# Mutations in a minibinder against a lipoyl domain-containing protein

The target is a lipoyl domain-containing protein from Pseudomonadota.

Target sequence: MSAVSLNVDAWKDIDPATEALVDKWLVAEGAAVRAGQVLANVVLVKSNMDVVAPASGRLERILVKPGETFGKGKPIAELKESA

Starting binder: SEELLREEEERDYRYYIRLIIKFLRRNGLSEEEIAKAVVYAAGEFGEPVSEEEAREIVEAVRGEELSEEERREFREFLRDERARRIFVGAQRLL

All structures here are predicted, and every outcome is computed from them rather than measured.

## Helix 5 and the supporting helices

E8R+R85E+Q91R reverses the charge at binder positions 8 and 85, neither in stable contact with the target, and replaces Q91, which grazes target V43, V45 and K46. The calculation disfavors this mutant and finds no reliable binding mode. R91 may repel target K46, but its effect cannot be separated from the others.

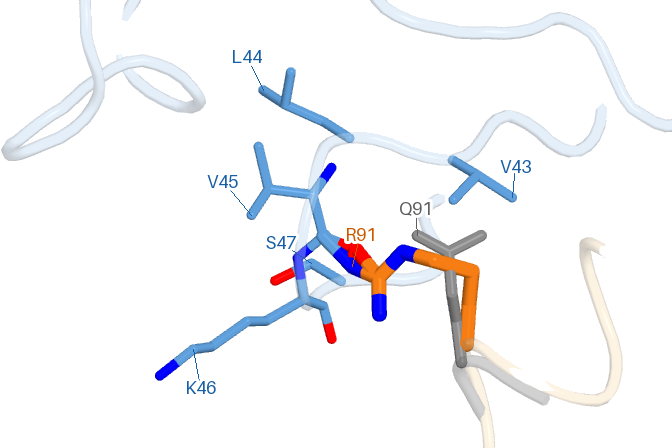
Q91R beside target V43, V45 and K46, with the old side chain gray, the new one orange and target residues blue. In every panel, a dashed line is a polar contact in that particular model; a bond that most other predictions lack is treated as absent in the text.

R85W changes only the helix 5 arginine, which has no persistent target partner. It is predicted to be harmful, and the binder's placement becomes uncertain. The starting contacts do not explain why, though a positive charge near target D23 may matter.

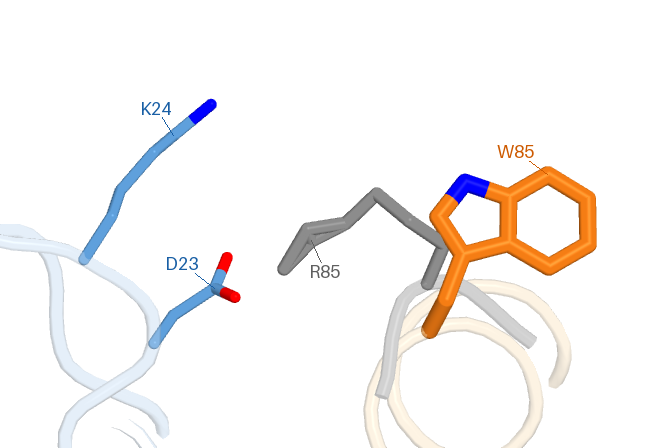
R85W near target D23 and K24.

V58I enlarges a helix 3 residue that lies away from the target. The mutation is predicted to be harmless, but brings no gain and is not kept. I58 stays outside the interface, while binder L78 gains contact with target G67 and binder R84 loses contact with target L21.

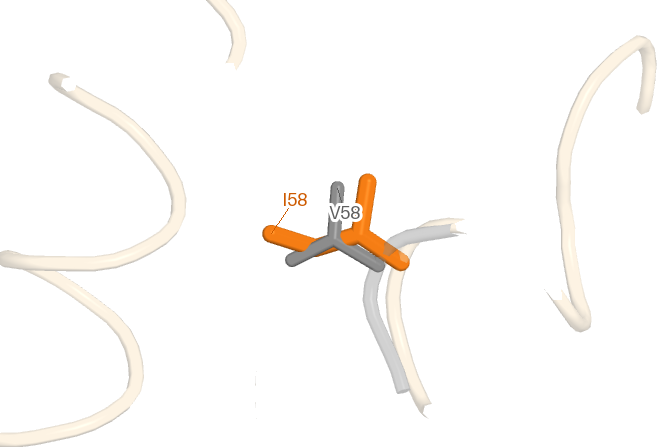
V58I, with the old binder laid onto the new pose and no target residue nearby.

E44H removes a negative charge from helix 2 at a position without a target partner. The calculation is indifferent, so the starting design remains the current lead. H44 also finds no partner, and binder R84 again loses its packing against target L21.

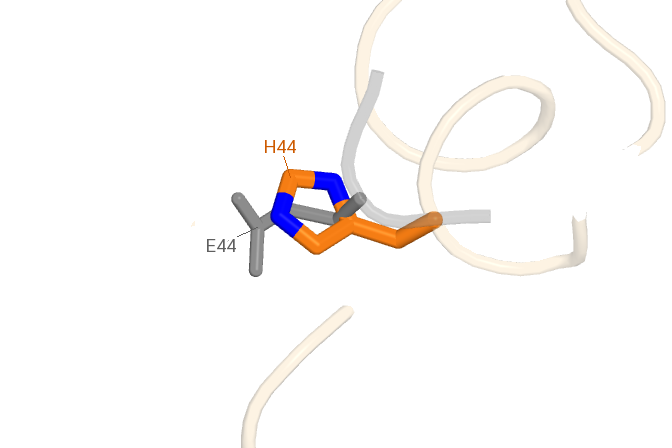
E44H, with no target residue close enough to draw.

## Around the target's V45–K46 loop

E33Y replaces the helix 2 glutamate that forms a salt bridge with target K46. It is disfavored by the calculation, which yields no dependable complex. A neutral aromatic ring probably cannot substitute for the charge pair.

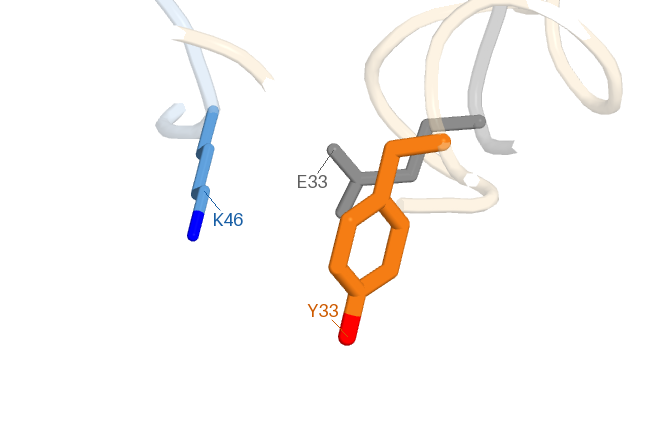
E33Y beside target K46.

N27Y+L29F+V88I enlarges three binder residues: N27 brushes target T18 and V45, L29 grazes V45, and V88 rests against target D23 and V43. The combination is predicted to be harmful and leaves the docking unresolved. Crowding is plausible, although this mutant does not show where.

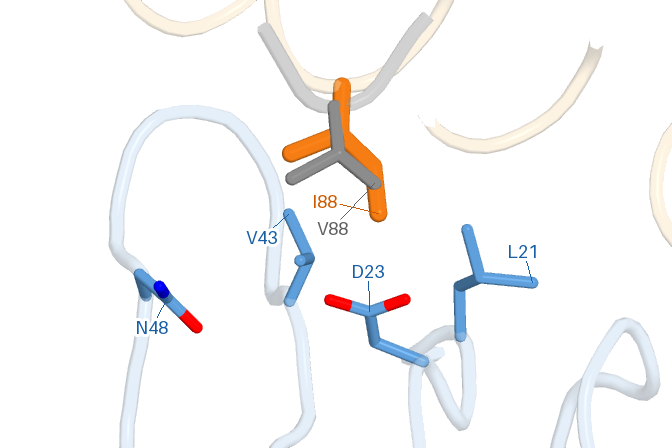
V88I among target L21, D23, V43 and N48.

E33K reverses the charge of the glutamate paired with target K46. The calculation disfavors it and cannot place the binder with confidence. The lysines may repel each other, but the lost salt bridge is the simpler explanation, since it also fits E33Y.

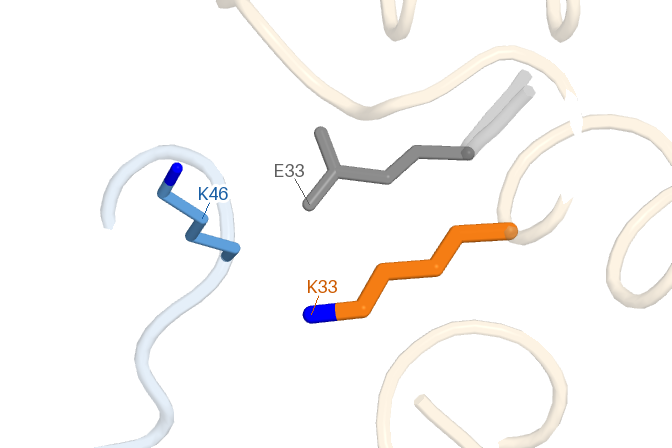
E33K beside target K46.

F23W+V38A+Q91L alters binder F23 and V38, neither steadily touching the target, and Q91, which skims target V43, V45 and K46. This mutant is favored by the calculation and becomes the current lead. W23 and A38 make no stable target contact, and L91 skims the same residues as before. Leucine may suit the nonpolar valines and the lysine's hydrocarbon stem, but no single mutation can be credited.

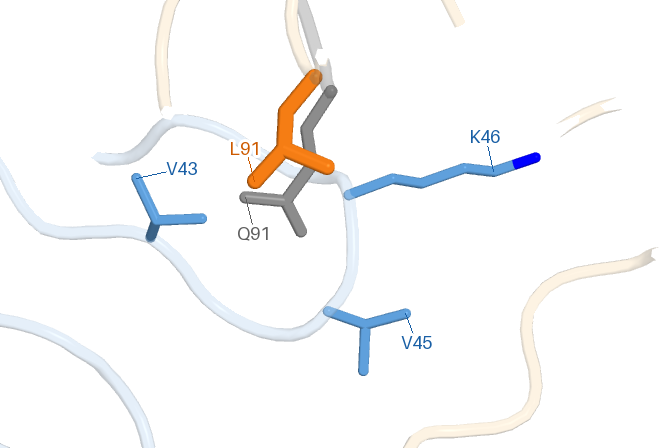
Q91L beside target V43, V45 and K46.

## Helix 3 and the target's L21–D23 strand

V58I is now made in the current lead, where V58 still lies clear of the target. It is again predicted to be harmless and is not retained. The added methyl group reaches no target residue, consistent with the neutral result.

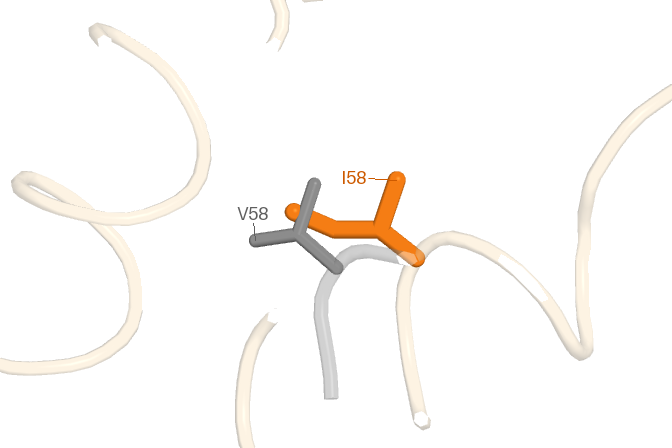
V58I in helix 3, with no target residue in range.

R84H replaces a helix 5 arginine that packs against target D23 and P66, forms a salt bridge with D23 and hydrogen-bonds to its backbone. The calculation strongly disfavors the mutant, and no reliable arrangement emerges. Histidine, shorter and mostly uncharged, probably cannot engage both the side chain and the backbone of D23.

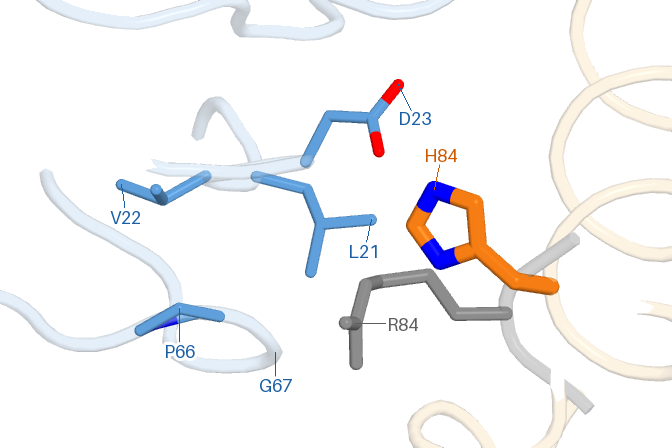
R84H near target L21, D23, P66 and G67.

R84Q puts a neutral amide in place of the same arginine, the partner of target D23 and P66. It is predicted to be very harmful, with the binding mode again undefined. Glutamine can donate hydrogen bonds, so the result suggests that arginine's charge and reach also matter.

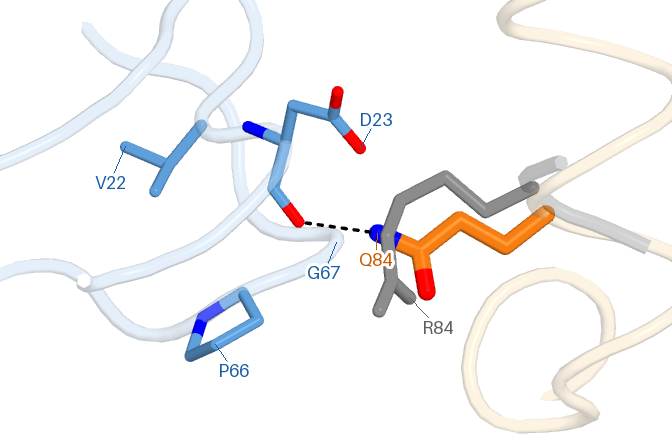
R84Q near target V22, D23, P66 and G67.

V88Y introduces a large aromatic residue where the current lead's valine sits against target V43. The mutant is strongly disfavored and cannot be docked confidently. The space between helix 5 and the target's strands is probably too tight for the ring.

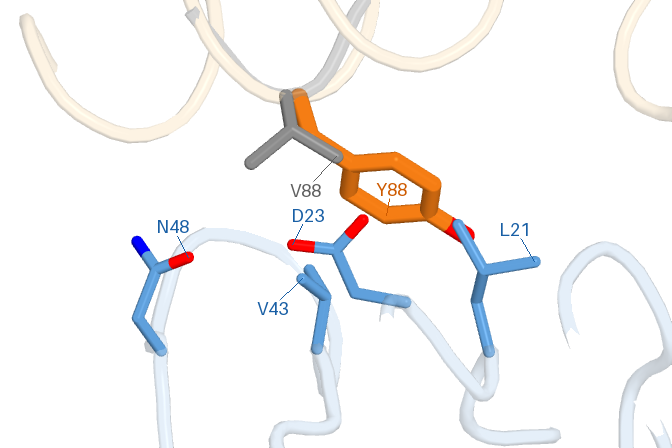
V88Y laid onto the earlier design's pose, with target L21, D23, V43 and N48.

L78Y replaces the helix 4 leucine that lies against target L21. It is predicted to be highly harmful, and its contacts cannot be assigned. A rigid ring with a polar tip likely fits this nonpolar spot less well than leucine.

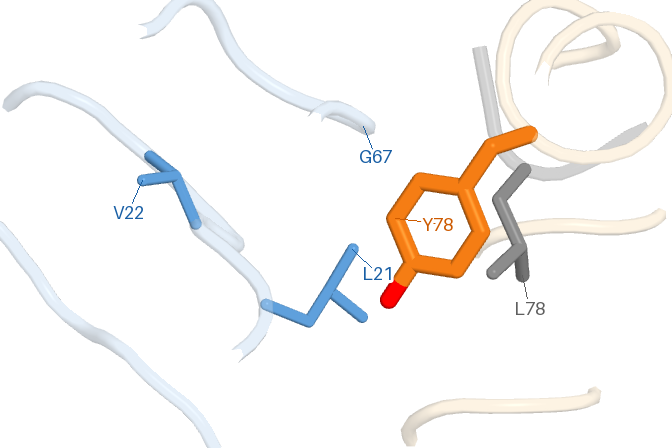
L78Y laid onto the earlier design's pose, with target L21, V22 and G67.

## Along helices 1, 4 and 5

G89N adds a side chain at a helix 5 position with no lasting target contact. It is predicted to be helpful and joins the current lead. N89 does not engage the target, but binder W23 now packs against target T69. Replacing a flexible glycine may steady the helix and so act indirectly.

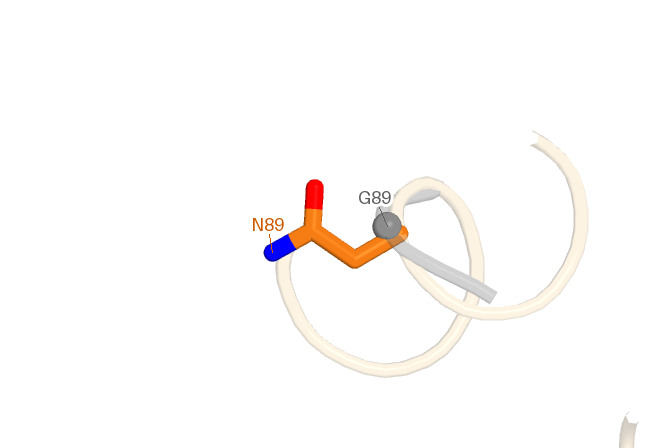
G89N, with no target residue close enough to draw.

E73D shortens a helix 4 acidic residue that has no target partner. The calculation shows no preference, and E73 is kept. D73 likewise stays off the target. Binder R84 regains target L21, while binder W23, L29 and L78 lose target T69, V45 and G67, respectively, so these packing contacts can apparently shift at little net cost.

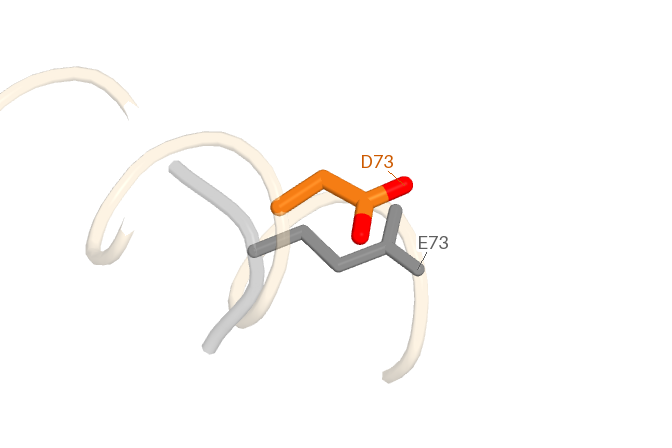
E73D, with no target residue nearby.

I20G removes a helix 1 side chain that does not steadily touch the target. The calculation favors this mutant, making it the current lead. G20 makes no contact either, but binder R75 settles against target T69 as binder L78 leaves target G67. Removing bulk may let the helices adjust, though the contacts do not establish a cause.

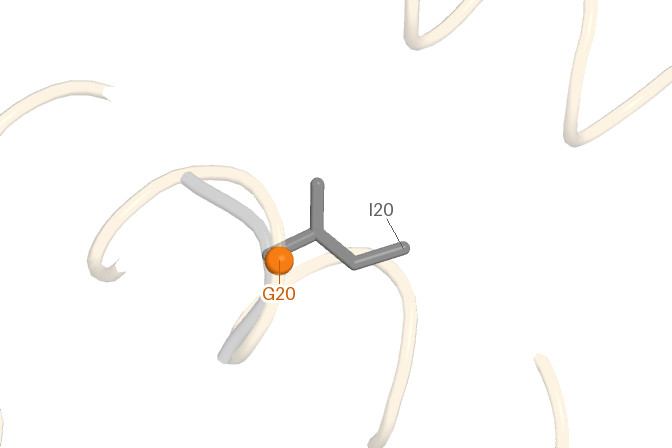
I20G, with no target residue in range.

## Across the target's strands and loops

N27S+E33L+F87Y changes binder N27, which rests on target V45, E33, which pairs with target K46, and F87, which covers target L21. The set is predicted to be very harmful. S27 only brushes target T18 and V45, L33 has no partner, and Y87 still covers L21. Binder R75 also loses target T69, and binder R79 approaches the like-charged target K65. The missing salt bridge is a likely contributor, given the earlier E33 mutants, but is not isolated here.

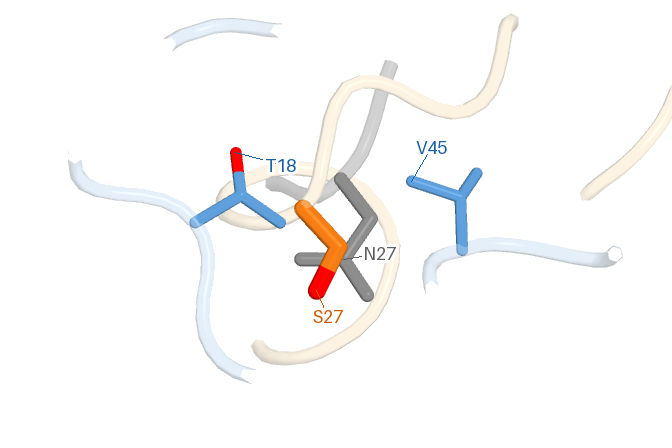
N27S beside target T18 and V45.

R75K+R84M+R92M replaces three binder arginines: R75 lies against target T69, R84 holds target D23 and P66, and R92 grazes target N48. The mutant is disfavored by the calculation. K75 forms a salt bridge with target E19 and a hydrogen bond to T69, M92 packs against target V43 and N48, and binder N27 gains target T18. However, M84 touches only target G67, and binder L78 loses target L21. Losing the D23 interactions probably outweighs the gains.

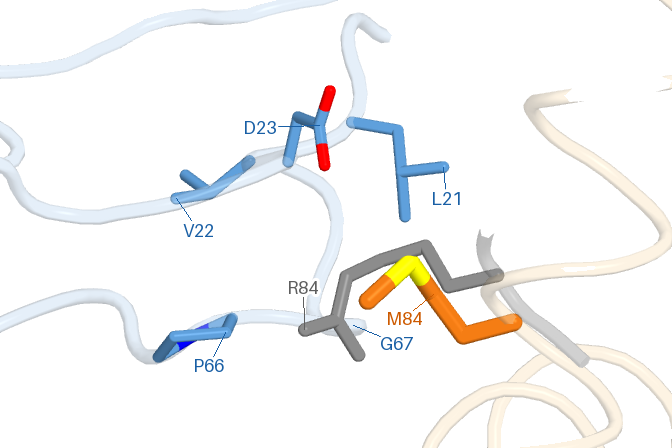
R84M near target L21, D23, P66 and G67.

V88I, now on its own, adds a methyl group to the valine seated against target D23 and V43. It is predicted to be harmful. I88 keeps those neighbors and also reaches target L21, so extra contact need not mean a better fit. As with tyrosine, the larger side chain may crowd the site.

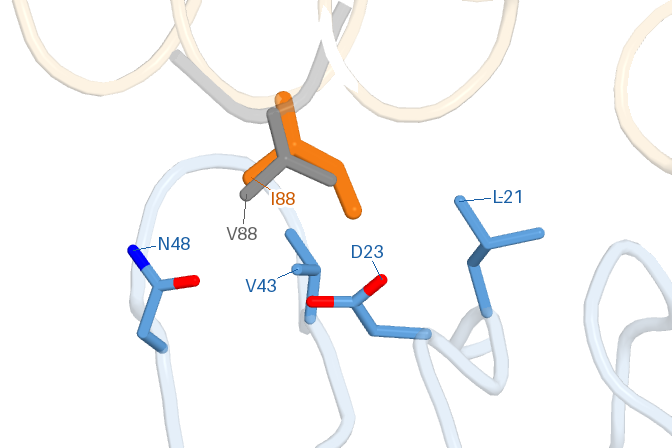
V88I among target L21, D23, V43 and N48.

## The whole interface

The best design overall is I20G+F23W+V38A+G89N+Q91L, which the calculation strongly favors over the start. None of its mutations replaces a residue that was in firm contact with the target at the outset.

Final binder: SEELLREEEERDYRYYIRLGIKWLRRNGLSEEEIAKAAVYAAGEFGEPVSEEEAREIVEAVRGEELSEEERREFREFLRDERARRIFVNALRLL

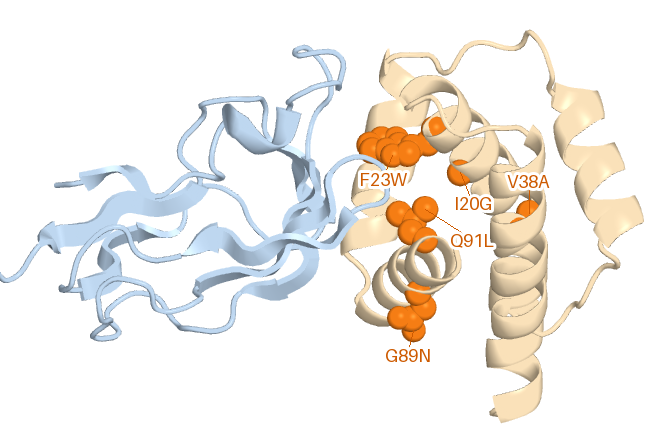
The final complex, with the target pale blue, the binder pale orange and side chains that differ from the start as orange spheres.

The predictions favor a binder that pairs with this target's charges. Arginine at binder position 84 engages both the side chain and the backbone of target D23, and glutamate at 33 pairs with target K46. Every mutant that replaces either is disfavored. In the final model, binder R79 also pairs with target E68, and binder R85 with target D23, despite lying near target K24.

The predictions also favor closely fitted nonpolar packing: binder L78 and F87 on target L21, and a small valine at 88 against target D23 and V43. Around these, binder W23 and R75 meet target T69, N27 and L29 meet target V45, and L91 meets target K46, though none of these surrounding residues is tested alone.

The changes to avoid, according to the calculation, are tyrosine at 78, added bulk at 88, and loss of charge at 33, 84 or 85. Predicted gains come instead from keeping those residues and adjusting positions at the edge of the interface or behind it.